A surface that mixes acidic side chains with exposed hydrophobic ones poses a double problem: a binder must cover the nonpolar patches while compensating any carboxylates it removes from water. The site considered here, on a bacterial Phage-Barnase-EndoU-ColicinE5/D-RelE like nuclease 2 domain-containing protein, was such a surface, and the binder was an antibody Fv.

Target sequence: MDTVISVDGVPIRLTEERWFHIVENLDDMAGHYDDVLETVADPDLVLPGYRGSLIAVRNYGRKRYLFAIYRQVSCDDGFVITAYFDSKINRKRAIWKKT

Starting design: VH: EVQLVESGGGLVQPGGSLRLSCAASGFTLSSYRMHWVRQAPGKGLEWVASILSKYGLTSYADSVKGRFTISADTSKNTAYLQMNSLRAEDTAVYYCARISVKRSRRGRPYLVGLDYWGQGTLVTVSS VL: DIQMTQSPSSLSASVGDRVTITCRASQSINNNLAWYQQKPGKAPKLLIYSASNLQSGVPSRFSGSRSGTDFTLTISSLQPEDFATYYCQQYKGSPWTFGQGTKVEIK

The predicted pose of the binder on its target:
Amino acid sequence: MDTVISVDGVPIRLTEERWFHIVENLDDMAGHYDDVLETVADPDLVLPGYRGSLIAVRNYGRKRYLFAIYRQVSCDDGFVITAYFDSKINRKRAIWKKT
Amino acid sequence: EVQLVESGGGLVQPGGSLRLSCAASGFTLSSYRMHWVRQAPGKGLEWVASILSKYGLTSYADSVKGRFTISADTSKNTAYLQMNSLRAEDTAVYYCARISVKRSRRGRPYLVGLDYWGQGTLVTVSS
Amino acid sequence: DIQMTQSPSSLSASVGDRVTITCRASQSINNNLAWYQQKPGKAPKLLIYSASNLQSGVPSRFSGSRSGTDFTLTISSLQPEDFATYYCQQYKGSPWTFGQGTKVEIK
């Protein structure tokens, strides 16, 4: 289990259970464990997610954006729910942007 | 310039209630984690509560859970500490403080400790 | 919970002395440690964050270091304005905890 700090200063855990769930359901995520952590820690932007979750988004080139969905549970705890690649992004929904 | 101003302290009987305010200026309060830290006379510092109001997230010390509520009014750029069921051991100067998030050269965020503090407001719980 | 054990509780020193204050964390906190200075009747002032990073506006005679769970604040040459109480604080996880303080007094 590894932990990174979100753009809001909240520690976000990527648990072994969640990582297993991600790679079990999304074949193209295997080998991207560190990329998920990097996306949460250093996104290009953050979008609002379903039911109060947050979506950190980072450009990985060649029309690939890594979307890391996470939840902040308290000021001092949060966790990654899932992650995936997608080529489309709605920047107008951003609630945080880098720079 | 960043400024934090506490108010609302005073004398209150045990079992009573009091509401502290922390008026923020020079920054948008909802974008930062805000904290209450108290110091009993002649004693050290004790963290009391935190809020990240943008997302409605809070945290409390065990000594105050169920009795104190931290909140914020973003339209007034002000944080609050509602203190109920006050006890003699709650007597302290109450400070509000802000923690900052900085980014490394590689873009990774990290916490900078409590870099801005208010002047404090004294709460005395006595018969 | 993470306890911070700070020592000494007080010390006496003269202007020009090298002063060291230590804190030990009860478990790993990585570099999530801050040092504060507090003068009577005033709010604490941040000196050091991330164990060793000097806050803007703080004189370079202040420094911080880490060895495992042991943390040290050093004042290389004590000045008259440095007589104060010093606190360490961990901010790795809730509850956030402070050391009990070290009062630095004039000898």

All structures were computer models, and effects on binding were predicted from them rather than measured. The prefixes H: and L: mark the antibody's heavy and light chains, and unprefixed residues belong to the target. Numbering is sequential along each chain.

## Mutant 1: H:L57F and H:P109I

Combining H:L57F with H:P109I left predicted binding about level with the starting design. In CDR-H2, H:Leu57 had rested against Gln72 and Ser74, and the larger phenylalanine also reached Val73 and Cys75. In CDR-H3, H:Ile109 traded proline's packing against Ile5 and Ala41 for a main-chain hydrogen bond with Ala41. Losses elsewhere, including the hydrogen bond from L:Trp96 to Asp76, may have offset the gains. Neither mutation was kept.

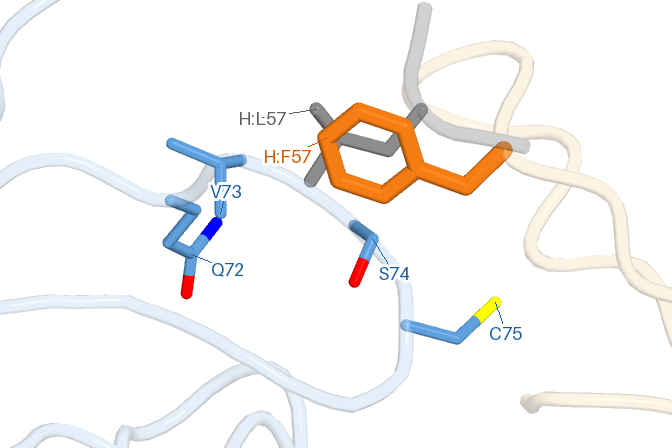
H:L57F is shown with the old side chain in gray, the new one in orange, and target residues Gln72, Val73, Ser74 and Cys75 in blue. These views use one predicted model apiece and draw its polar contacts as dashes; a bond that most other predictions lack is treated as absent in the text.

## Mutant 2: H:R33Q and H:P109I

The mutant carrying H:R33Q and H:P109I outperformed the starting design in silico and became the running best. In CDR-H1, H:Gln33 gave up arginine's salt bridge with Asp76, but kept hydrogen bonds to the backbone of Gly9 and Cys75 and added one to that of Asp8. H:Ile109 lay along Ile5, Ser6 and Val7 and bonded to the Ala41 main chain. Unlike proline, isoleucine has a backbone NH to donate, which may have helped, although neither mutation was tested alone.

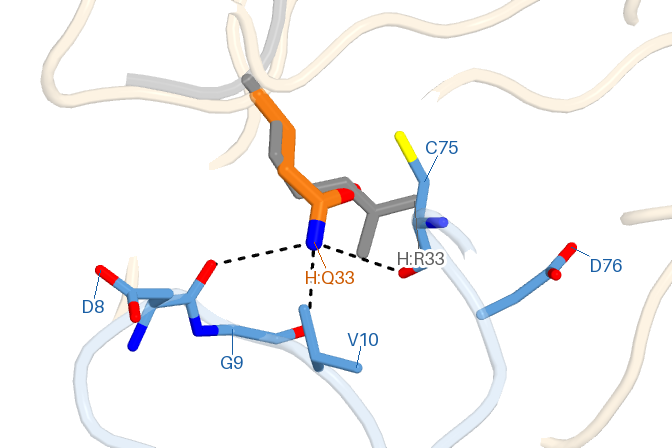
H:R33Q is shown beside target residues Asp8, Gly9, Val10, Cys75 and Asp76.

## Mutant 3: H:L57F and H:I99S

With H:L57F and H:I99S added, predicted affinity increased, and both were carried forward. The aromatic ring again spanned Gln72 through Cys75, where leucine had reached only Gln72 and Ser74. H:Lys54 gained a salt bridge with Asp8, and the L:Ser94 backbone bonded to Asp76. Neither H:Ile99 nor H:Ser99 made lasting contact with the target, but an indirect effect on CDR-H3 could not be excluded.

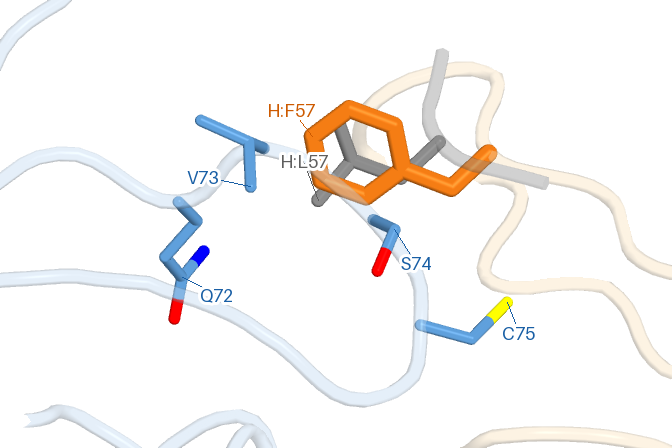
H:L57F is shown against the target stretch from Gln72 to Cys75.

## Mutant 4: H:Y55F and H:I109V

Together, H:Y55F and H:I109V were predicted to impair binding, and they were discarded. Removing the hydroxyl of H:Tyr55 cost its hydrogen bond to Asp8, though the ring still lay against that residue and now met Leu54. H:Val109 preserved the main-chain bond with Ala41 but lost isoleucine's packing against Ile5, Ser6, Val7 and Ala41. Either seemingly conservative change could have been responsible.

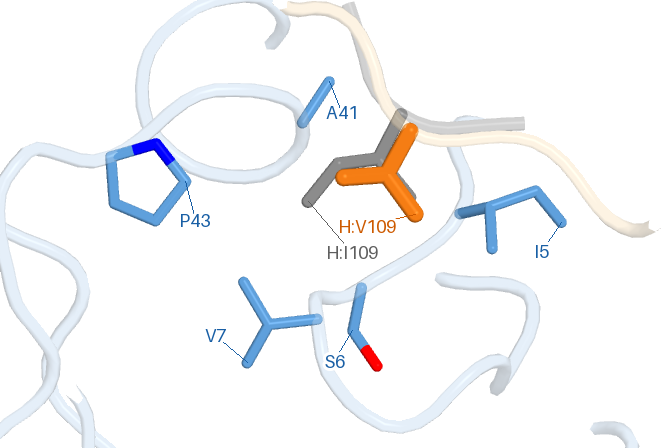
H:I109V is shown among target residues Ile5, Ser6, Val7, Ala41 and Pro43.

## Mutant 5: H:R103Y and L:G93A

Predicted binding was weaker with H:R103Y and L:G93A, so the running best stood. H:Arg103 had formed a salt bridge with Asp42, despite lying near the positive Lys98, whereas tyrosine only grazed Asp42 and Trp96. L:Ala93, like the glycine before it, scarcely reached Asp76. The lost charge pair was therefore the likelier cause.

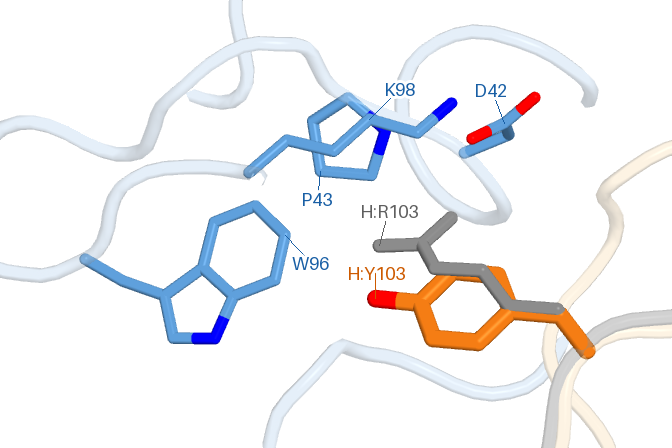
H:R103Y is shown near target residues Asp42, Pro43, Trp96 and Lys98.

## Mutant 6: H:R106K and H:I109P

The pairing of H:R106K with H:I109P underperformed the running best by a wide margin in silico and was dropped. Proline still touched Ile5 and Ala41, but forfeited Ser6, Val7 and the main-chain hydrogen bond. H:Arg106 had only skirted Glu38 and Asp42, and lysine made no steady contact. The reversion to proline thus offered the more plausible explanation.

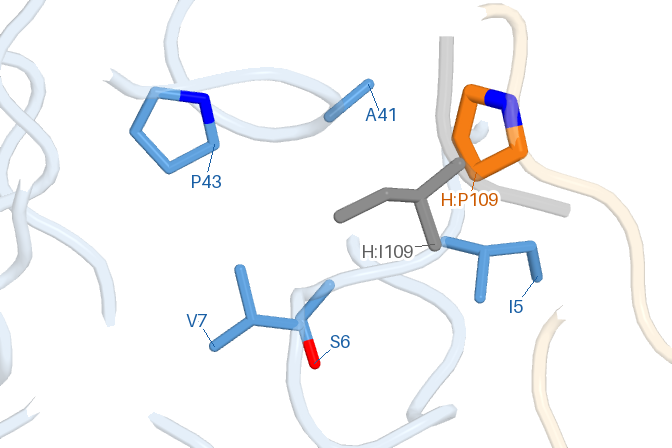
H:I109P is shown with target residues Ile5, Ser6, Val7, Ala41 and Pro43.

## Mutant 7: H:F57L and H:G107N

Introducing H:F57L and H:G107N made little difference to predicted affinity, and the running best was retained. Leucine withdrew from Val73 and Cys75, while H:Asn107 stayed as peripheral to Ala41 and Asp42 as glycine had been. Asp8 lost its polar links to H:Lys54 and H:Tyr55 but gained contacts with H:Gln33 and H:Leu52, and H:Ser50 met Cys75. Neighbors apparently could compensate for the missing ring.

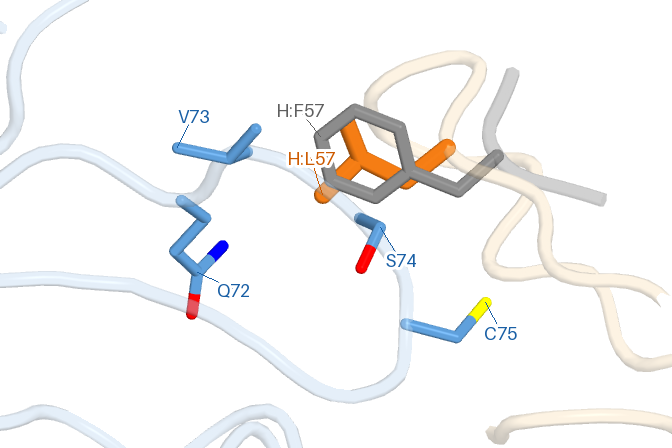
H:F57L is shown alongside target residues Gln72, Val73, Ser74 and Cys75.

## Mutant 8: H:Y55D

The single mutation H:Y55D was predicted to diminish binding greatly and was rejected. Tyrosine had both covered Asp8 and hydrogen-bonded to it. Aspartate instead placed a negative charge beside that carboxylate. Repulsion, together with loss of the tyrosine contacts, probably outweighed a new hydrogen bond to Gln72.

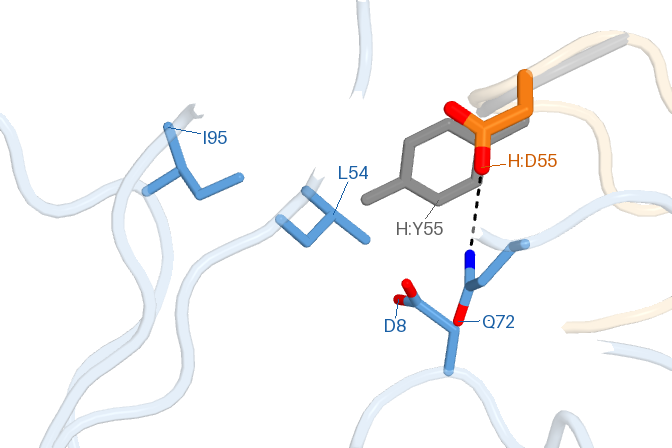
H:Y55D is shown amid target residues Asp8, Leu54, Gln72 and Ile95.

## Mutant 9: H:L52V

Predicted affinity decreased sharply with H:L52V, so leucine stayed. H:Leu52 had lain at the fringe of Asp8, Val10 and Cys75. Valine settled against Cys75, while H:Gln33 lost its own packing there. This modest exchange hardly explained so large an effect, though branching at the beta carbon might have disturbed CDR-H2.

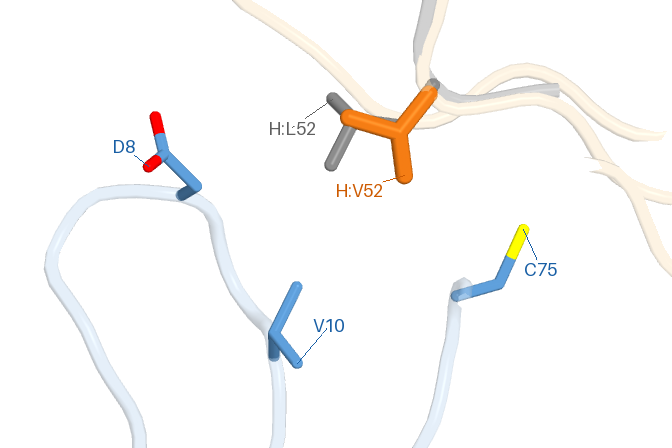
H:L52V is shown next to target residues Asp8, Val10 and Cys75.

## Mutant 10: H:K54R and H:I109R

The mutant with H:K54R and H:I109R underperformed in silico and was set aside. H:Arg54 preserved the salt bridge with Asp8. H:Arg109 still lay against Ile5, Val7 and Ala41 and bonded to the Ala41 backbone, but the Ser6 contact and the pairing of main chains were gone. H:Gln33 also lost its bond to Gly9. A long, charged side chain may have suited this largely nonpolar patch less well than isoleucine.

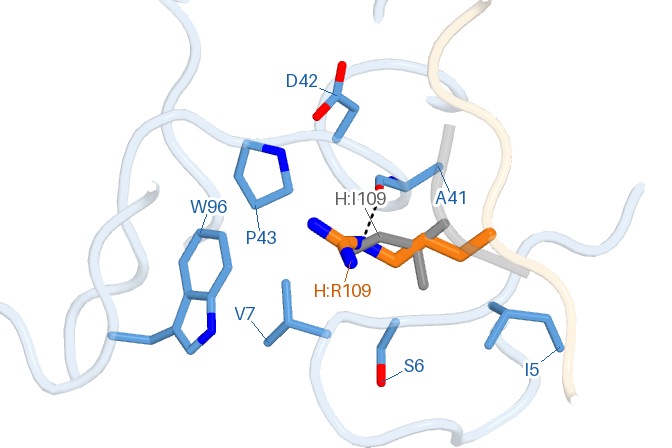
H:I109R is shown with target residues including Ile5, Ser6, Val7 and Ala41.

## Mutant 11: H:I51V and H:G107N

With H:I51V and H:G107N, predicted binding was much weaker, and neither was adopted. Before and after, the first position only brushed Cys75, and the second Ala41 and Asp42. Nearby, H:Arg108 lost its packing against Ala41, as did H:Ile109 against Ser6. This hinted at a shift in CDR-H3, but the contacts did not identify which mutation was responsible.

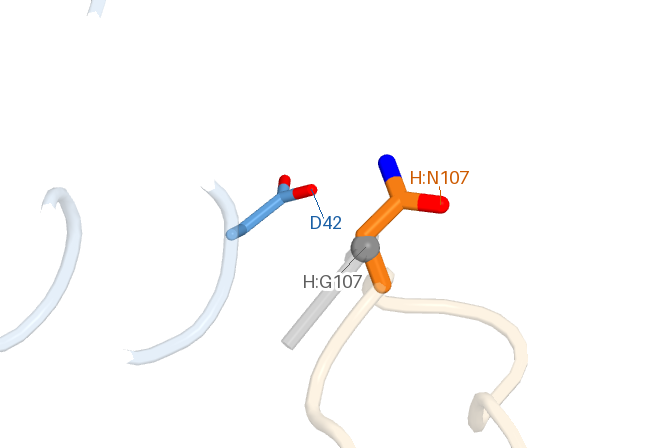
H:G107N is shown beside target residue Asp42.

## Mutant 12: H:Y110M

On its own, H:Y110M was predicted to boost binding, and it joined the running best. Both tyrosine and methionine made only glancing contact with Ile5, so the contacts left the gain unexplained. The flexible methionine may have been easier to accommodate in the loop between H:Ile109 and H:Leu111.

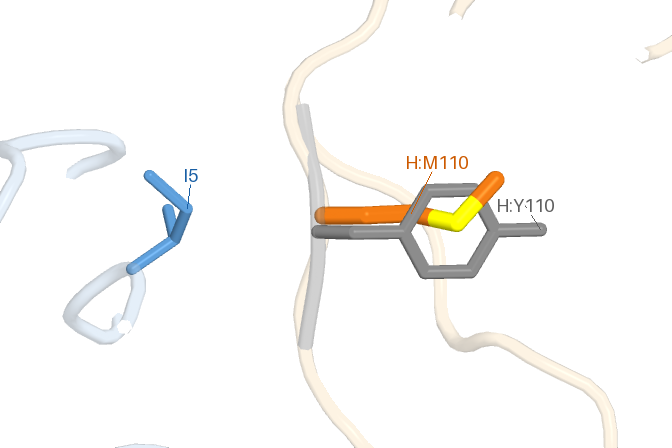
H:Y110M is shown near target residue Ile5.

## Mutant 13: H:R108L and L:S94G

Predicted affinity decreased when H:R108L accompanied L:S94G, and the pair was dropped. H:Arg108 had formed a salt bridge with Glu38 on a target helix. Leucine lay against Glu38 and Ala41 but offered no countercharge. L:Gly94 kept the backbone hydrogen bond to Asp76 and lost the one from serine's hydroxyl. Each mutation thus deprived a carboxylate of a partner, and this mutant could not separate their effects.

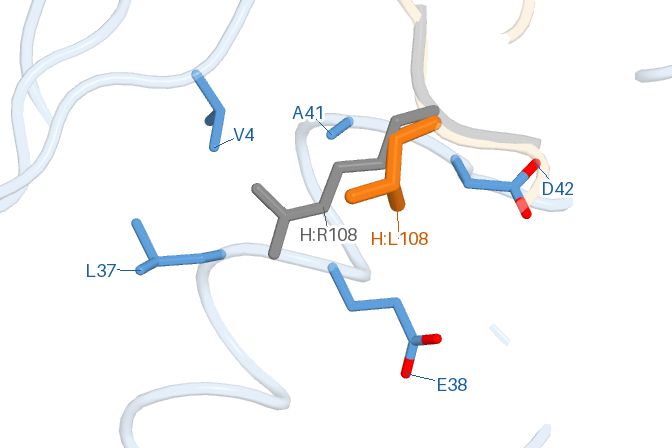
H:R108L is shown facing target residues Val4, Leu37, Glu38, Ala41 and Asp42.

## Mutant 14: H:R106D and H:L111F

H:R106D and H:L111F were jointly predicted to impair binding severely, leaving the running best in place. The first replaced a positive charge at the edge of Glu38 and Asp42 with a negative one. The second reduced leucine's packing against Ile5 and Gly9 to a marginal touch, despite the larger side chain. Electrostatic repulsion and poorer fit could both have contributed.

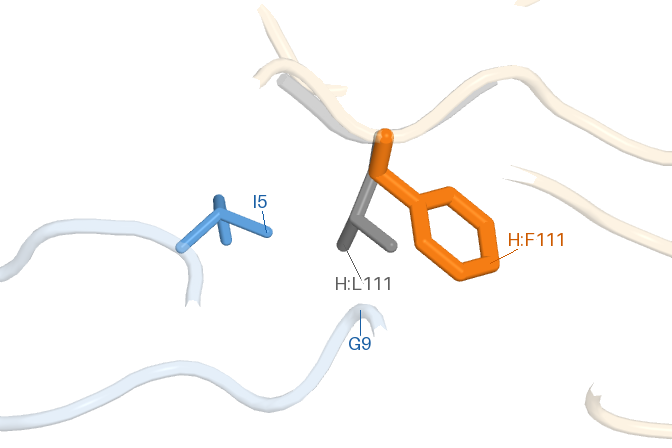
H:L111F is shown with target residues Ile5 and Gly9.

## Mutant 15: H:L29I and L:S94G

The combination of H:L29I and L:S94G roughly matched the running best in silico and was not kept. Neither H:Leu29 nor H:Ile29 engaged the target consistently. Glycine again removed the side-chain hydrogen bond to Asp76 while sparing the backbone one, suggesting that the hydroxyl mattered little.

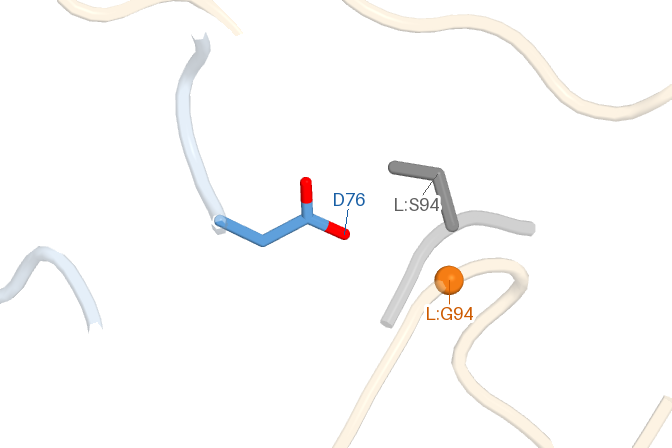
L:S94G is shown beside target residue Asp76.

## Mutant 16: L:S94G

Tested alone, L:S94G left predicted binding essentially unchanged, and serine was retained. The backbone bond to Asp76 persisted, and the hydroxyl's bond appeared dispensable. By inference, the decline in mutant 13 arose mainly from H:R108L and the lost salt bridge with Glu38.

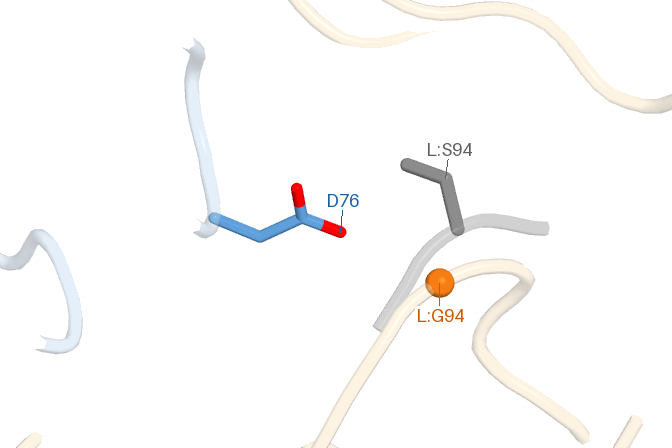
The single mutation L:S94G is shown with target residue Asp76.

## What the target asked of a binder

The best design overall was mutant 12, which carried H:R33Q, H:L57F, H:I99S, H:P109I and H:Y110M. It far outperformed the starting design in silico, and its interface was modelled with confidence.

Final design: VH: EVQLVESGGGLVQPGGSLRLSCAASGFTLSSYQMHWVRQAPGKGLEWVASILSKYGFTSYADSVKGRFTISADTSKNTAYLQMNSLRAEDTAVYYCARSSVKRSRRGRIMLVGLDYWGQGTLVTVSS VL: DIQMTQSPSSLSASVGDRVTITCRASQSINNNLAWYQQKPGKAPKLLIYSASNLQSGVPSRFSGSRSGTDFTLTISSLQPEDFATYYCQQYKGSPWTFGQGTKVEIK

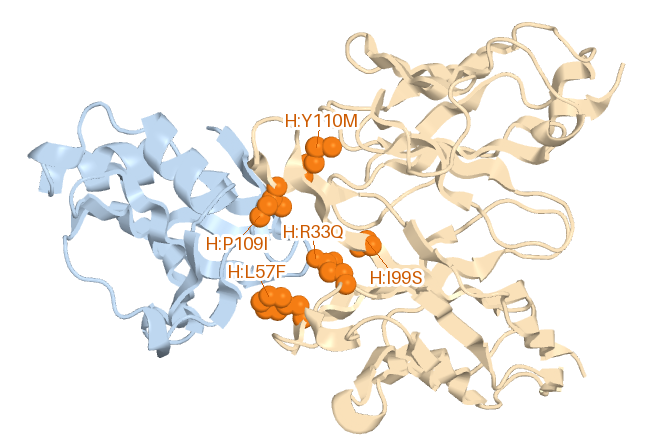
The final complex is shown with the target in pale blue, the binder in pale orange, and side chains that differ from the start as orange spheres.

The predictions favored aliphatic packing surrounded by partners for the target's carboxylates. H:Ile109 covered Ile5 through Val7 and paired with the Ala41 main chain, while H:Leu111 met Ile5 and Gly9. H:Arg103 and H:Arg108 supplied countercharges for Asp42 and Glu38, and Asp8 received a salt bridge from H:Lys54 and a hydrogen bond from H:Tyr55. Around Cys75, the favored design used the neutral amide of H:Gln33 and the ring of H:Phe57, although leucine seemed a workable substitute for the latter. At Asp76, the backbone of L:Ser94 appeared sufficient without the hydroxyl.

The predictions argued against acidic side chains near Asp8 or Glu38, and against removing the salt-bridging arginines. Mutants that replaced H:Ile109 with valine, proline or arginine, or H:Leu111 with phenylalanine, were also disfavored, though each carried a second mutation. Finally, the computed preferences for H:Leu52 over valine and H:Met110 over tyrosine showed that positions with little direct contact could still matter.